# A helical minibinder against a DUF4065 domain-containing protein

The starting design was a 63-residue minibinder that laid two helices against a helix near the C terminus of its target, a DUF4065 domain-containing protein. All structures and binding outcomes here were predicted by computer, not measured in an experiment.

Target sequence: MFCEKKVAQMAAYLLLKSDGRMAYLKLMKLLYLSDRDYLIKYGELMSGDKLYSMRFGPILSETLDLIKNVNKVGGDDWEKFIIRDDKDVHLNPRLGGAFDWEEELGELSRADVKTLDGVFDNYGHYYKFDLANLTHLKEICPEWRNPGRSRLPIFKRDILLYSGKSEREADNILENMRESNILKGFSAQLT

Starting binder: MKMTLKELKKEYKRLKKKLFKIMNKIQGMPDKNSKEAQKLKKEFQELFEEYEEVKKKIPDSLN

Computed backbone of the complex, before any changes:
């Protein structure tokens, strides 16, 4: 389900739009909003990550672990593109200053790029703490719940219902996601 | 690219049914590594790529 290679390239694309660098809090919110918009439009998450409410807004769970370097299992696809520097992340300097994102980011479909562009156009100009505060607003992320000191799961069904889909439509989307994951998992077993 | 949304939804349902049928057939085979199983696995992979392409053309998920 979670695809490190895909989310690393999503992050690299957003960093390209931000002169190669941004606060990782801001990157996390832009990635979450991209997955959110893609879910509403296409019935899937781009990253395949798990969604949680945290104090500073919603997050992608496995992606946050990659940023924080907490779990050392994996990370090669992430580190190819993304380097952490304290509270910031930046493009890996080994990519060179003029790398061609269309050639280097082959995991991103046209639909993926359109989604990332739309989110960056709407939210990419905000300062990191202003963006985090925006994700607390019911107008932006009604699915976010104040978790206190912990974290709370965000349910994809709630995002779909808040977007205006009926319960039947939301349940159909979730069933299609379950079926798609079964087929994708089987495809992955067939080397 | 000239397929209507209705035609895409029909093709999506067709591909999904066929993929599950092939998967179930492979999983039910006594030897999952036989030549017959390998031919079915290749067919599955080819149809799965078609399925993924069709699915991406259907915005607002499949209703």
């Amino acid at each position: 389900m979670f695809c490190e290679k895909k989310v690393a390239q999503m992050a690299a694309y957003l960093l390209l739009k931000s002169d190669g660098r941004m606060a990782y809090l801001k990157l996390m919110k832009l990635l979450y909003l991209s997955d959110r918009d893609y879910l509403i439009k296409y019935g899937e998450l781009m990253s395949g990550d798990k969604l949680y409410s945290m104090r500073f807004g919603p997050i992608l769970s496995e992606t946050l672990d990659l940023i924080k370097n907490v779990n050392k299992v994996g990370g090669d696809d992430w580190e190819k593109f993304i380097i952490r520097d304290d509270k910031d992340v930046h493009l890996n300097p080994r990519l060179g200053g003029a790398f061609d994102w269309e050639e280097e980011l082959g995991e991103l479909s046209r639909a993926d790029v359109k989604t990332l562009d739309g989110v960056f156009d709407n939210y990419g100009h905000y300062y990191k703490f202003d963006l985090a505060n925006l994700t607390h607003l019911k107008e932006i992320c009604p699915e976010w719940r104040n978790p206190g000191r912990s974290r709370l799961p965000i349910f994809k069904r709630d995002i779909l219902l808040y977007s205006g889909k009926s319960e039947r439509e939301a349940d159909n989307i979730l069933e299609n996601m379950r079926e798609s994951n079964i087929l994708k998992g089987f495809s992955a077993q067939l080397t | 690219m000239k397929m209507t949304l209705k035609e895409l939804k029909k093709e999506y349902k067709r591909l999904k049914k066929k993929l599950f049928k092939i998967m179930n057939k492979i999983q039910g085979m006594p030897d999952k590594n036989s030549k017959e199983a390998q031919k079915l696995k290749k067919e599955f992979q080819e149809l799965f790529e078609e399925y993924e392409e069709v699915k991406k053309k259907i915005p607002d998920s499949l209703n």

From the binder's first helix, Leu19, Phe20, Met23 and Ile26 covered a hydrophobic strip formed by target Ile182, Leu183 and Phe186. From the second, Phe44, Phe48 and Tyr51 converged on target Leu183. Salt bridges joined binder Lys16 to target Glu179 and binder Lys55 to target Glu44. Each mutant was made from, and compared with, the best design so far, called the baseline.

## The binder's C-terminal end

The mutant K56R+N63A ranked about level with the baseline. Arg56, on the second helix, rested against target Ser109, which the lysine had only grazed. At the binder's tip, alanine gave up asparagine's faint contact with target Glu169. Neither edit was kept.

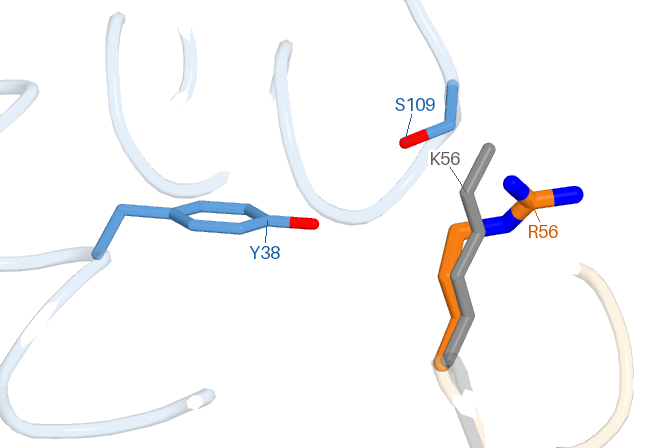
K56R beside target Tyr38 and Ser109, with the old side chain in gray, the new one in orange and target residues in blue. In every panel, a dashed line is a polar contact in that particular model; the text counts only contacts that most of the models share.

With L62M+N63A, predicted affinity hardly moved, and the baseline stood. Binder Leu62 had leaned on target Asn176, whereas neither new residue found a lasting partner. That leucine contact probably contributed little.

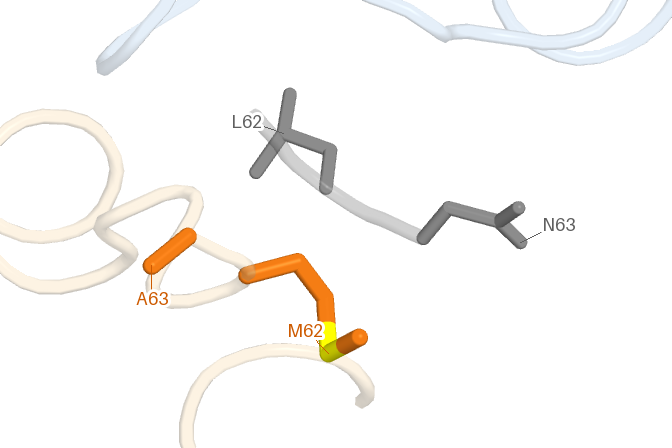
L62M+N63A, with the old binder overlaid on the new pose and no target residue near enough to draw.

K56R alone left computed binding about the same and was set aside. The lysine had brushed target Tyr42 and Ser109, and this time the arginine held no consistent contact.

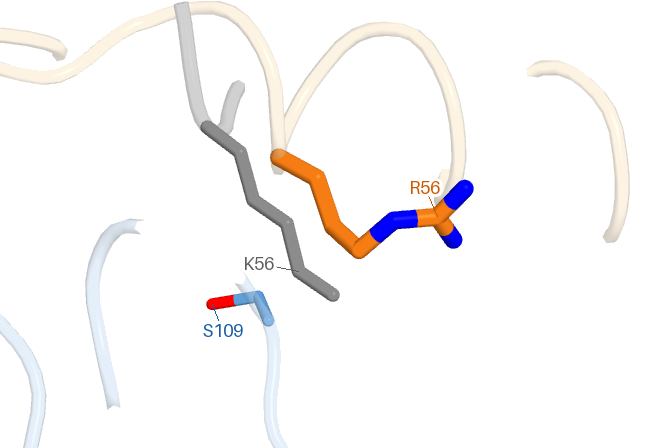
K56R with target Ser109.

P59A raised predicted affinity sharply and became the baseline. Near the end of the second helix, proline had only skimmed target Lys41 and Tyr42. Alanine settled against Tyr42, as did binder Leu62, while binder Asp60 traded a backbone hydrogen bond with target Lys41 for a hydrogen bond to the backbone of target Ala111. Proline lacks the amide hydrogen that a regular helix needs, so replacing it plausibly let this whole segment seat itself better.

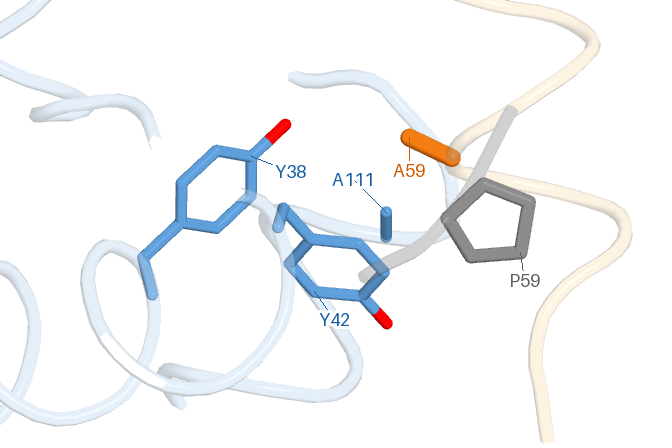
P59A among target Tyr38, Tyr42 and Ala111, with the old binder overlaid on the new pose.

## Along the target's C-terminal helix

Q27T+Q45T made no clear difference to the ranking and was not retained. Binder Gln27 had lain against target Phe186, and Gln45 had hydrogen-bonded to target Ser187 and touched Leu190. The shorter threonines scarcely reached the target, suggesting that these hydrogen bonds added little. Exposed polar groups often do nearly as well bonding to water.

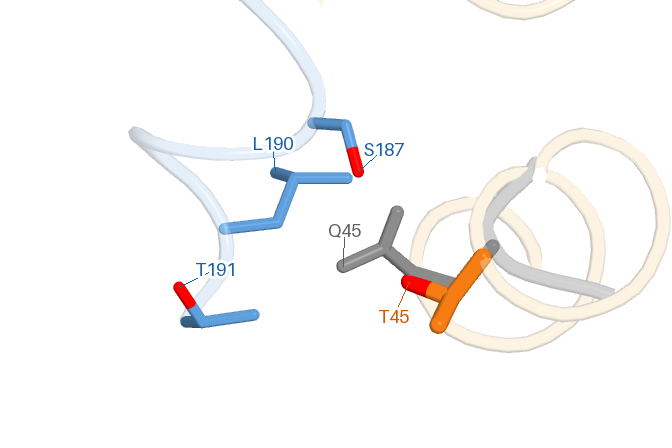
Q45T near target Ser187, Leu190 and Thr191.

Computed binding went down steeply with L19F+F48S, which was discarded. Binder position 19 still met target Leu183, but Ser48 merely grazed target Ser187, where the phenylalanine had covered Leu183, Lys184 and Ser187. Binder Lys55 also lost its hydrogen bond to target Ser180 and sat near the like charge of target Lys184. Removing a large ring from the hydrophobic center was a likely cause, although crowding by Phe19 could not be excluded.

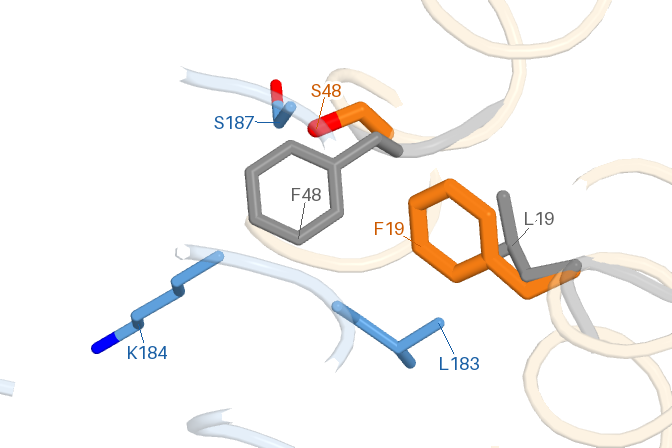
L19F+F48S against target Leu183, Lys184 and Ser187.

Y51W ranked much like the baseline and did not replace it. The larger ring on the second helix kept hold of target Leu183 and also reached Ser180. Binder Lys55 again lost its bond to that serine and lay near target Lys184, so gain and loss may have cancelled.

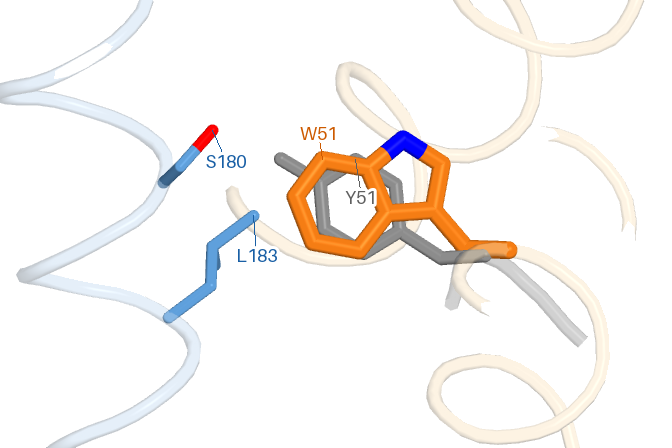
Y51W beside target Ser180 and Leu183.

## Around target Tyr42 and Ala111

K56R, now alongside Ala59, left predicted affinity essentially unchanged. Lysine already rested on target Ser109 in this baseline, and arginine, similarly long and positive, did the same. The lysine stayed.

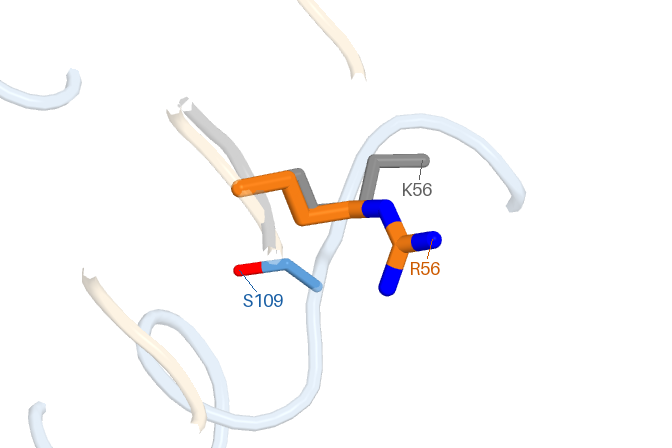
K56R next to target Ser109.

N63Q was predicted neither to stabilize nor to destabilize the complex appreciably, and was not kept. The binder's terminal asparagine had brushed target Lys41 and Lys114. The longer glutamine hydrogen-bonded to target Tyr42 and lay against Ala111 and Lys114, but these added contacts brought no evident benefit.

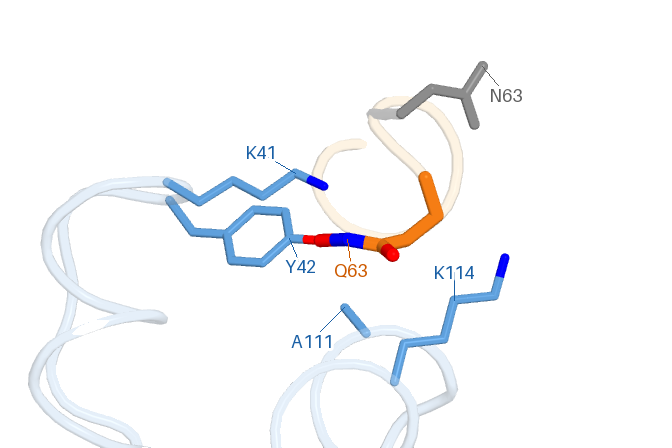
N63Q among target Lys41, Tyr42, Ala111 and Lys114.

K2P+N63A ranked better, and both edits joined P59A in the baseline. Binder position 2, in the N-terminal loop, had no lasting target contact before or after. Ala63 nestled against target Ala111, and the backbone of binder Leu62 gained a hydrogen bond to target Lys41. A small terminal residue may have let the tail lie closer, or proline may have stiffened the other end; no mutant separated the two effects.

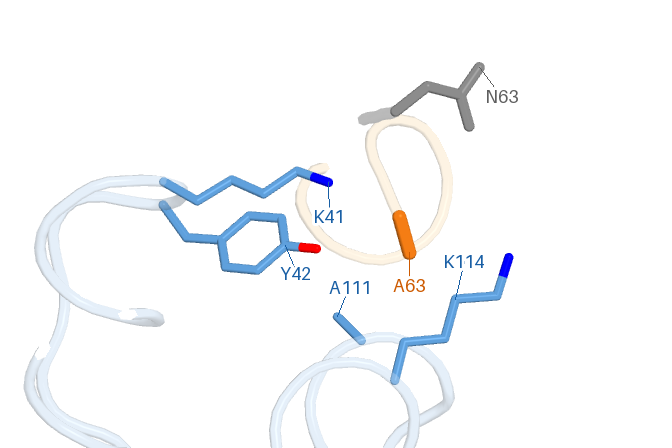
N63A near target Lys41, Tyr42, Ala111 and Lys114, with the old binder overlaid on the new pose.

For L19I+A63E, predicted affinity was far lower, and the pair was dropped. Ile19 still touched target Leu183. Glu63 exchanged alanine's contact with target Ala111 for a salt bridge to target Lys41 and contact with Lys114. Elsewhere, binder Tyr12 and Tyr51 lost the hydrogen bonds they had been making to target Asn176 and Ser180, respectively. Isoleucine branches close to the backbone and might have disturbed helix packing, or glutamate might have unseated the tail. The contacts did not settle which, but the new salt bridge was not enough to prevent the fall.

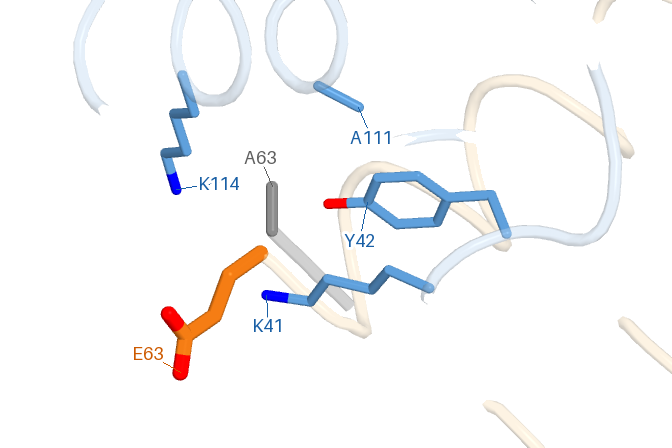
A63E with target Lys41, Tyr42, Ala111 and Lys114.

## The binder's first helix and its neighbors

Y12E left computed binding roughly where it was and was not adopted. Tyrosine had both touched and hydrogen-bonded to target Asn176, while glutamate found no regular partner. The bond from binder Tyr51 to target Ser180 also vanished. These same losses were therefore unlikely, alone, to explain the previous mutant's fall.

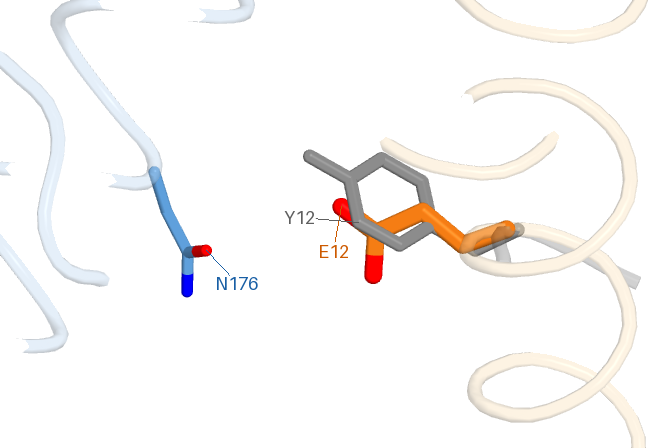
Y12E beside target Asn176.

M23F+I26F ranked on a par with the baseline, which stayed in place. Like the residues they replaced, Phe23 met target Ile182 and Phe186, and Phe26 met Phe186, although binder Gln27 lost touch with that ring. This patch seemed to accept larger hydrophobic groups without rewarding them.

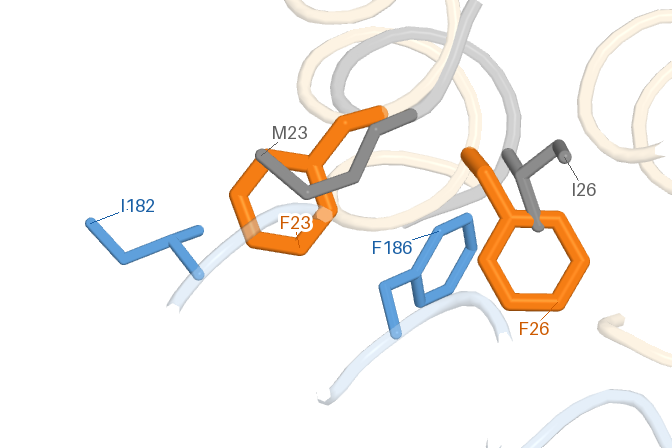
M23F+I26F against target Ile182 and Phe186.

Predicted affinity held about steady with I26V+Y51W, and neither edit was carried forward. The smaller valine still reached target Phe186. Tryptophan stayed on target Leu183 and replaced tyrosine's hydrogen bond to Ser180 with simple packing. Binder Lys55 sat near target Lys184, and binder Lys16 no longer pressed against target Glu179, apparently at little net cost.

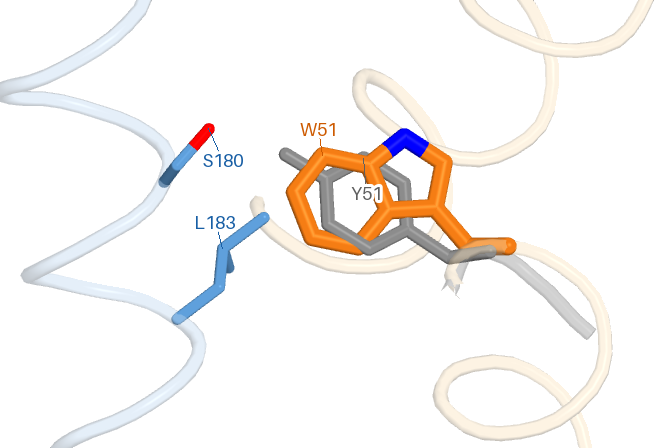
Y51W with target Ser180 and Leu183.

## The end of the binder's second helix

Y12E+D60N was predicted to destabilize the complex and was rejected. Glu12 again let go of target Asn176, but Y12E alone had been neutral, which pointed to D60N, at least in this pairing. Binder Asp60 had hydrogen-bonded to the backbones of target Arg110 and Ala111; asparagine kept only the Arg110 bond and added contact with Ser109. Binder Ala63 reached target Arg110, while binder Ala59 came off target Tyr42 and binder Leu62 lost its bond to target Lys41. Arg110 and Ala111 began a target helix, a site where free backbone NH groups generally favor a negative side chain, so neutral asparagine was probably a poorer match.

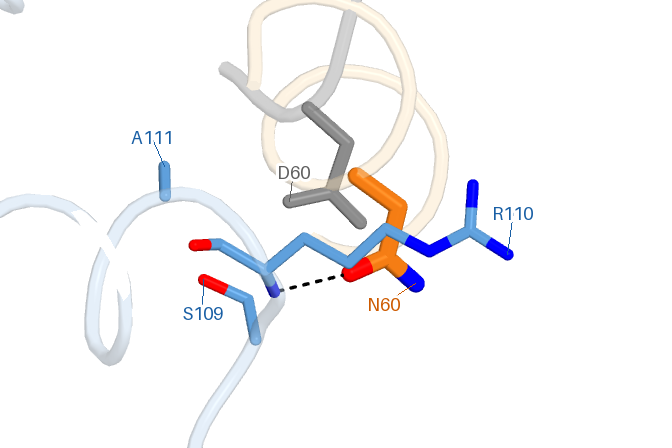
D60N beside target Ser109, Arg110 and Ala111.

Q45D+D60H ranked far worse and was also left behind. Like asparagine, His60 bonded to the backbone of target Arg110 but not Ala111. Asp45 lost glutamine's hydrogen bonds to target Ser187, and binder Tyr12 and Lys56 parted from target Asn176 and Ser109, respectively. Since threonine had been tolerated at position 45, losing Asp60 was a plausible cause, though the new charge at 45 could also have hurt.

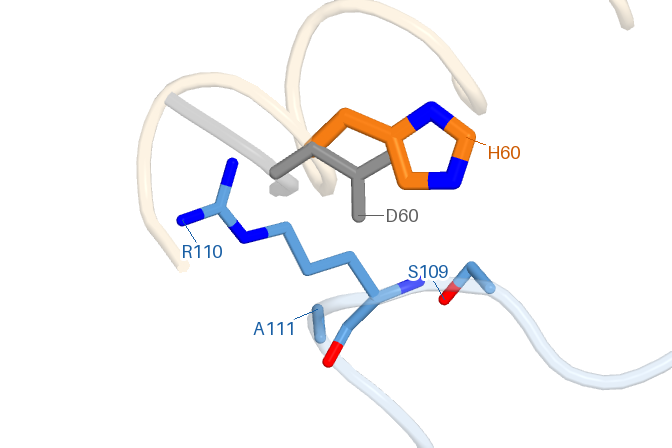
D60H beside target Ser109, Arg110 and Ala111.

With L62K, computed binding was about the same, so leucine remained. Both residues leaned on target Tyr42 and hydrogen-bonded through their backbone to target Lys41. Lysine's long carbon chain could presumably stand in for leucine against the ring.

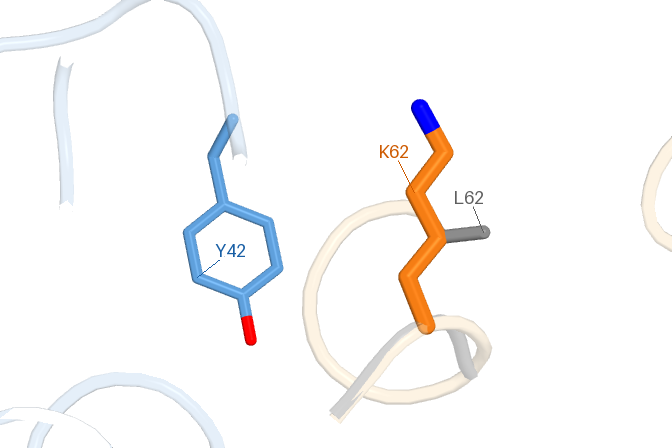
L62K against target Tyr42.

## The whole interface

The best design carried K2P+P59A+N63A. It ranked far better than the start, and its interface was predicted with confidence.

Final binder: MPMTLKELKKEYKRLKKKLFKIMNKIQGMPDKNSKEAQKLKKEFQELFEEYEEVKKKIADSLA

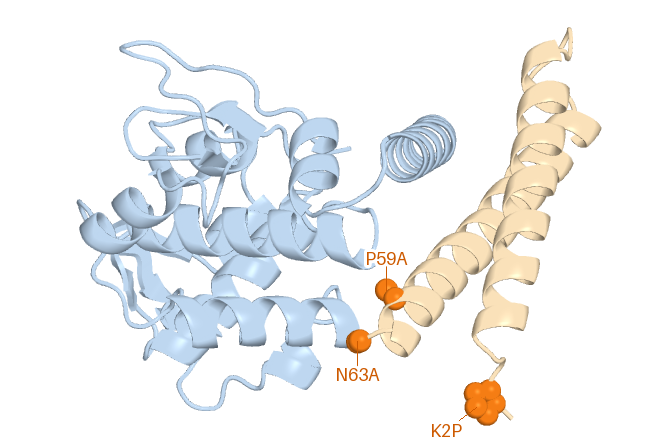
The final complex, with the target in pale blue, the binder in pale orange and the side chains changed by K2P+P59A+N63A as orange spheres.

The predictions favored a binder that engaged two patches. The first, target Ile182, Leu183, Phe186 and Leu190, took hydrophobic side chains, notably binder Leu19, Phe20, Phe44 and Phe48, although Phe20 and Phe44 were never varied. Binder positions 23, 26 and 51 accepted other hydrophobic or aromatic residues, and 12, 27, 56 and 62 tolerated the replacements tried.

At the second patch, the predictions favored helix-friendly alanine at binder position 59 against target Tyr42, and aspartate at 60 against the backbone of target Arg110 and Ala111. Alanine at 63 was favored when paired with Pro2. They argued against proline at 59 and against giving up Asp60. Shrinking Phe48 to serine, reshaping Leu19, and placing acidic residues at 45 or 63 also looked best avoided, though each was tested only alongside another edit.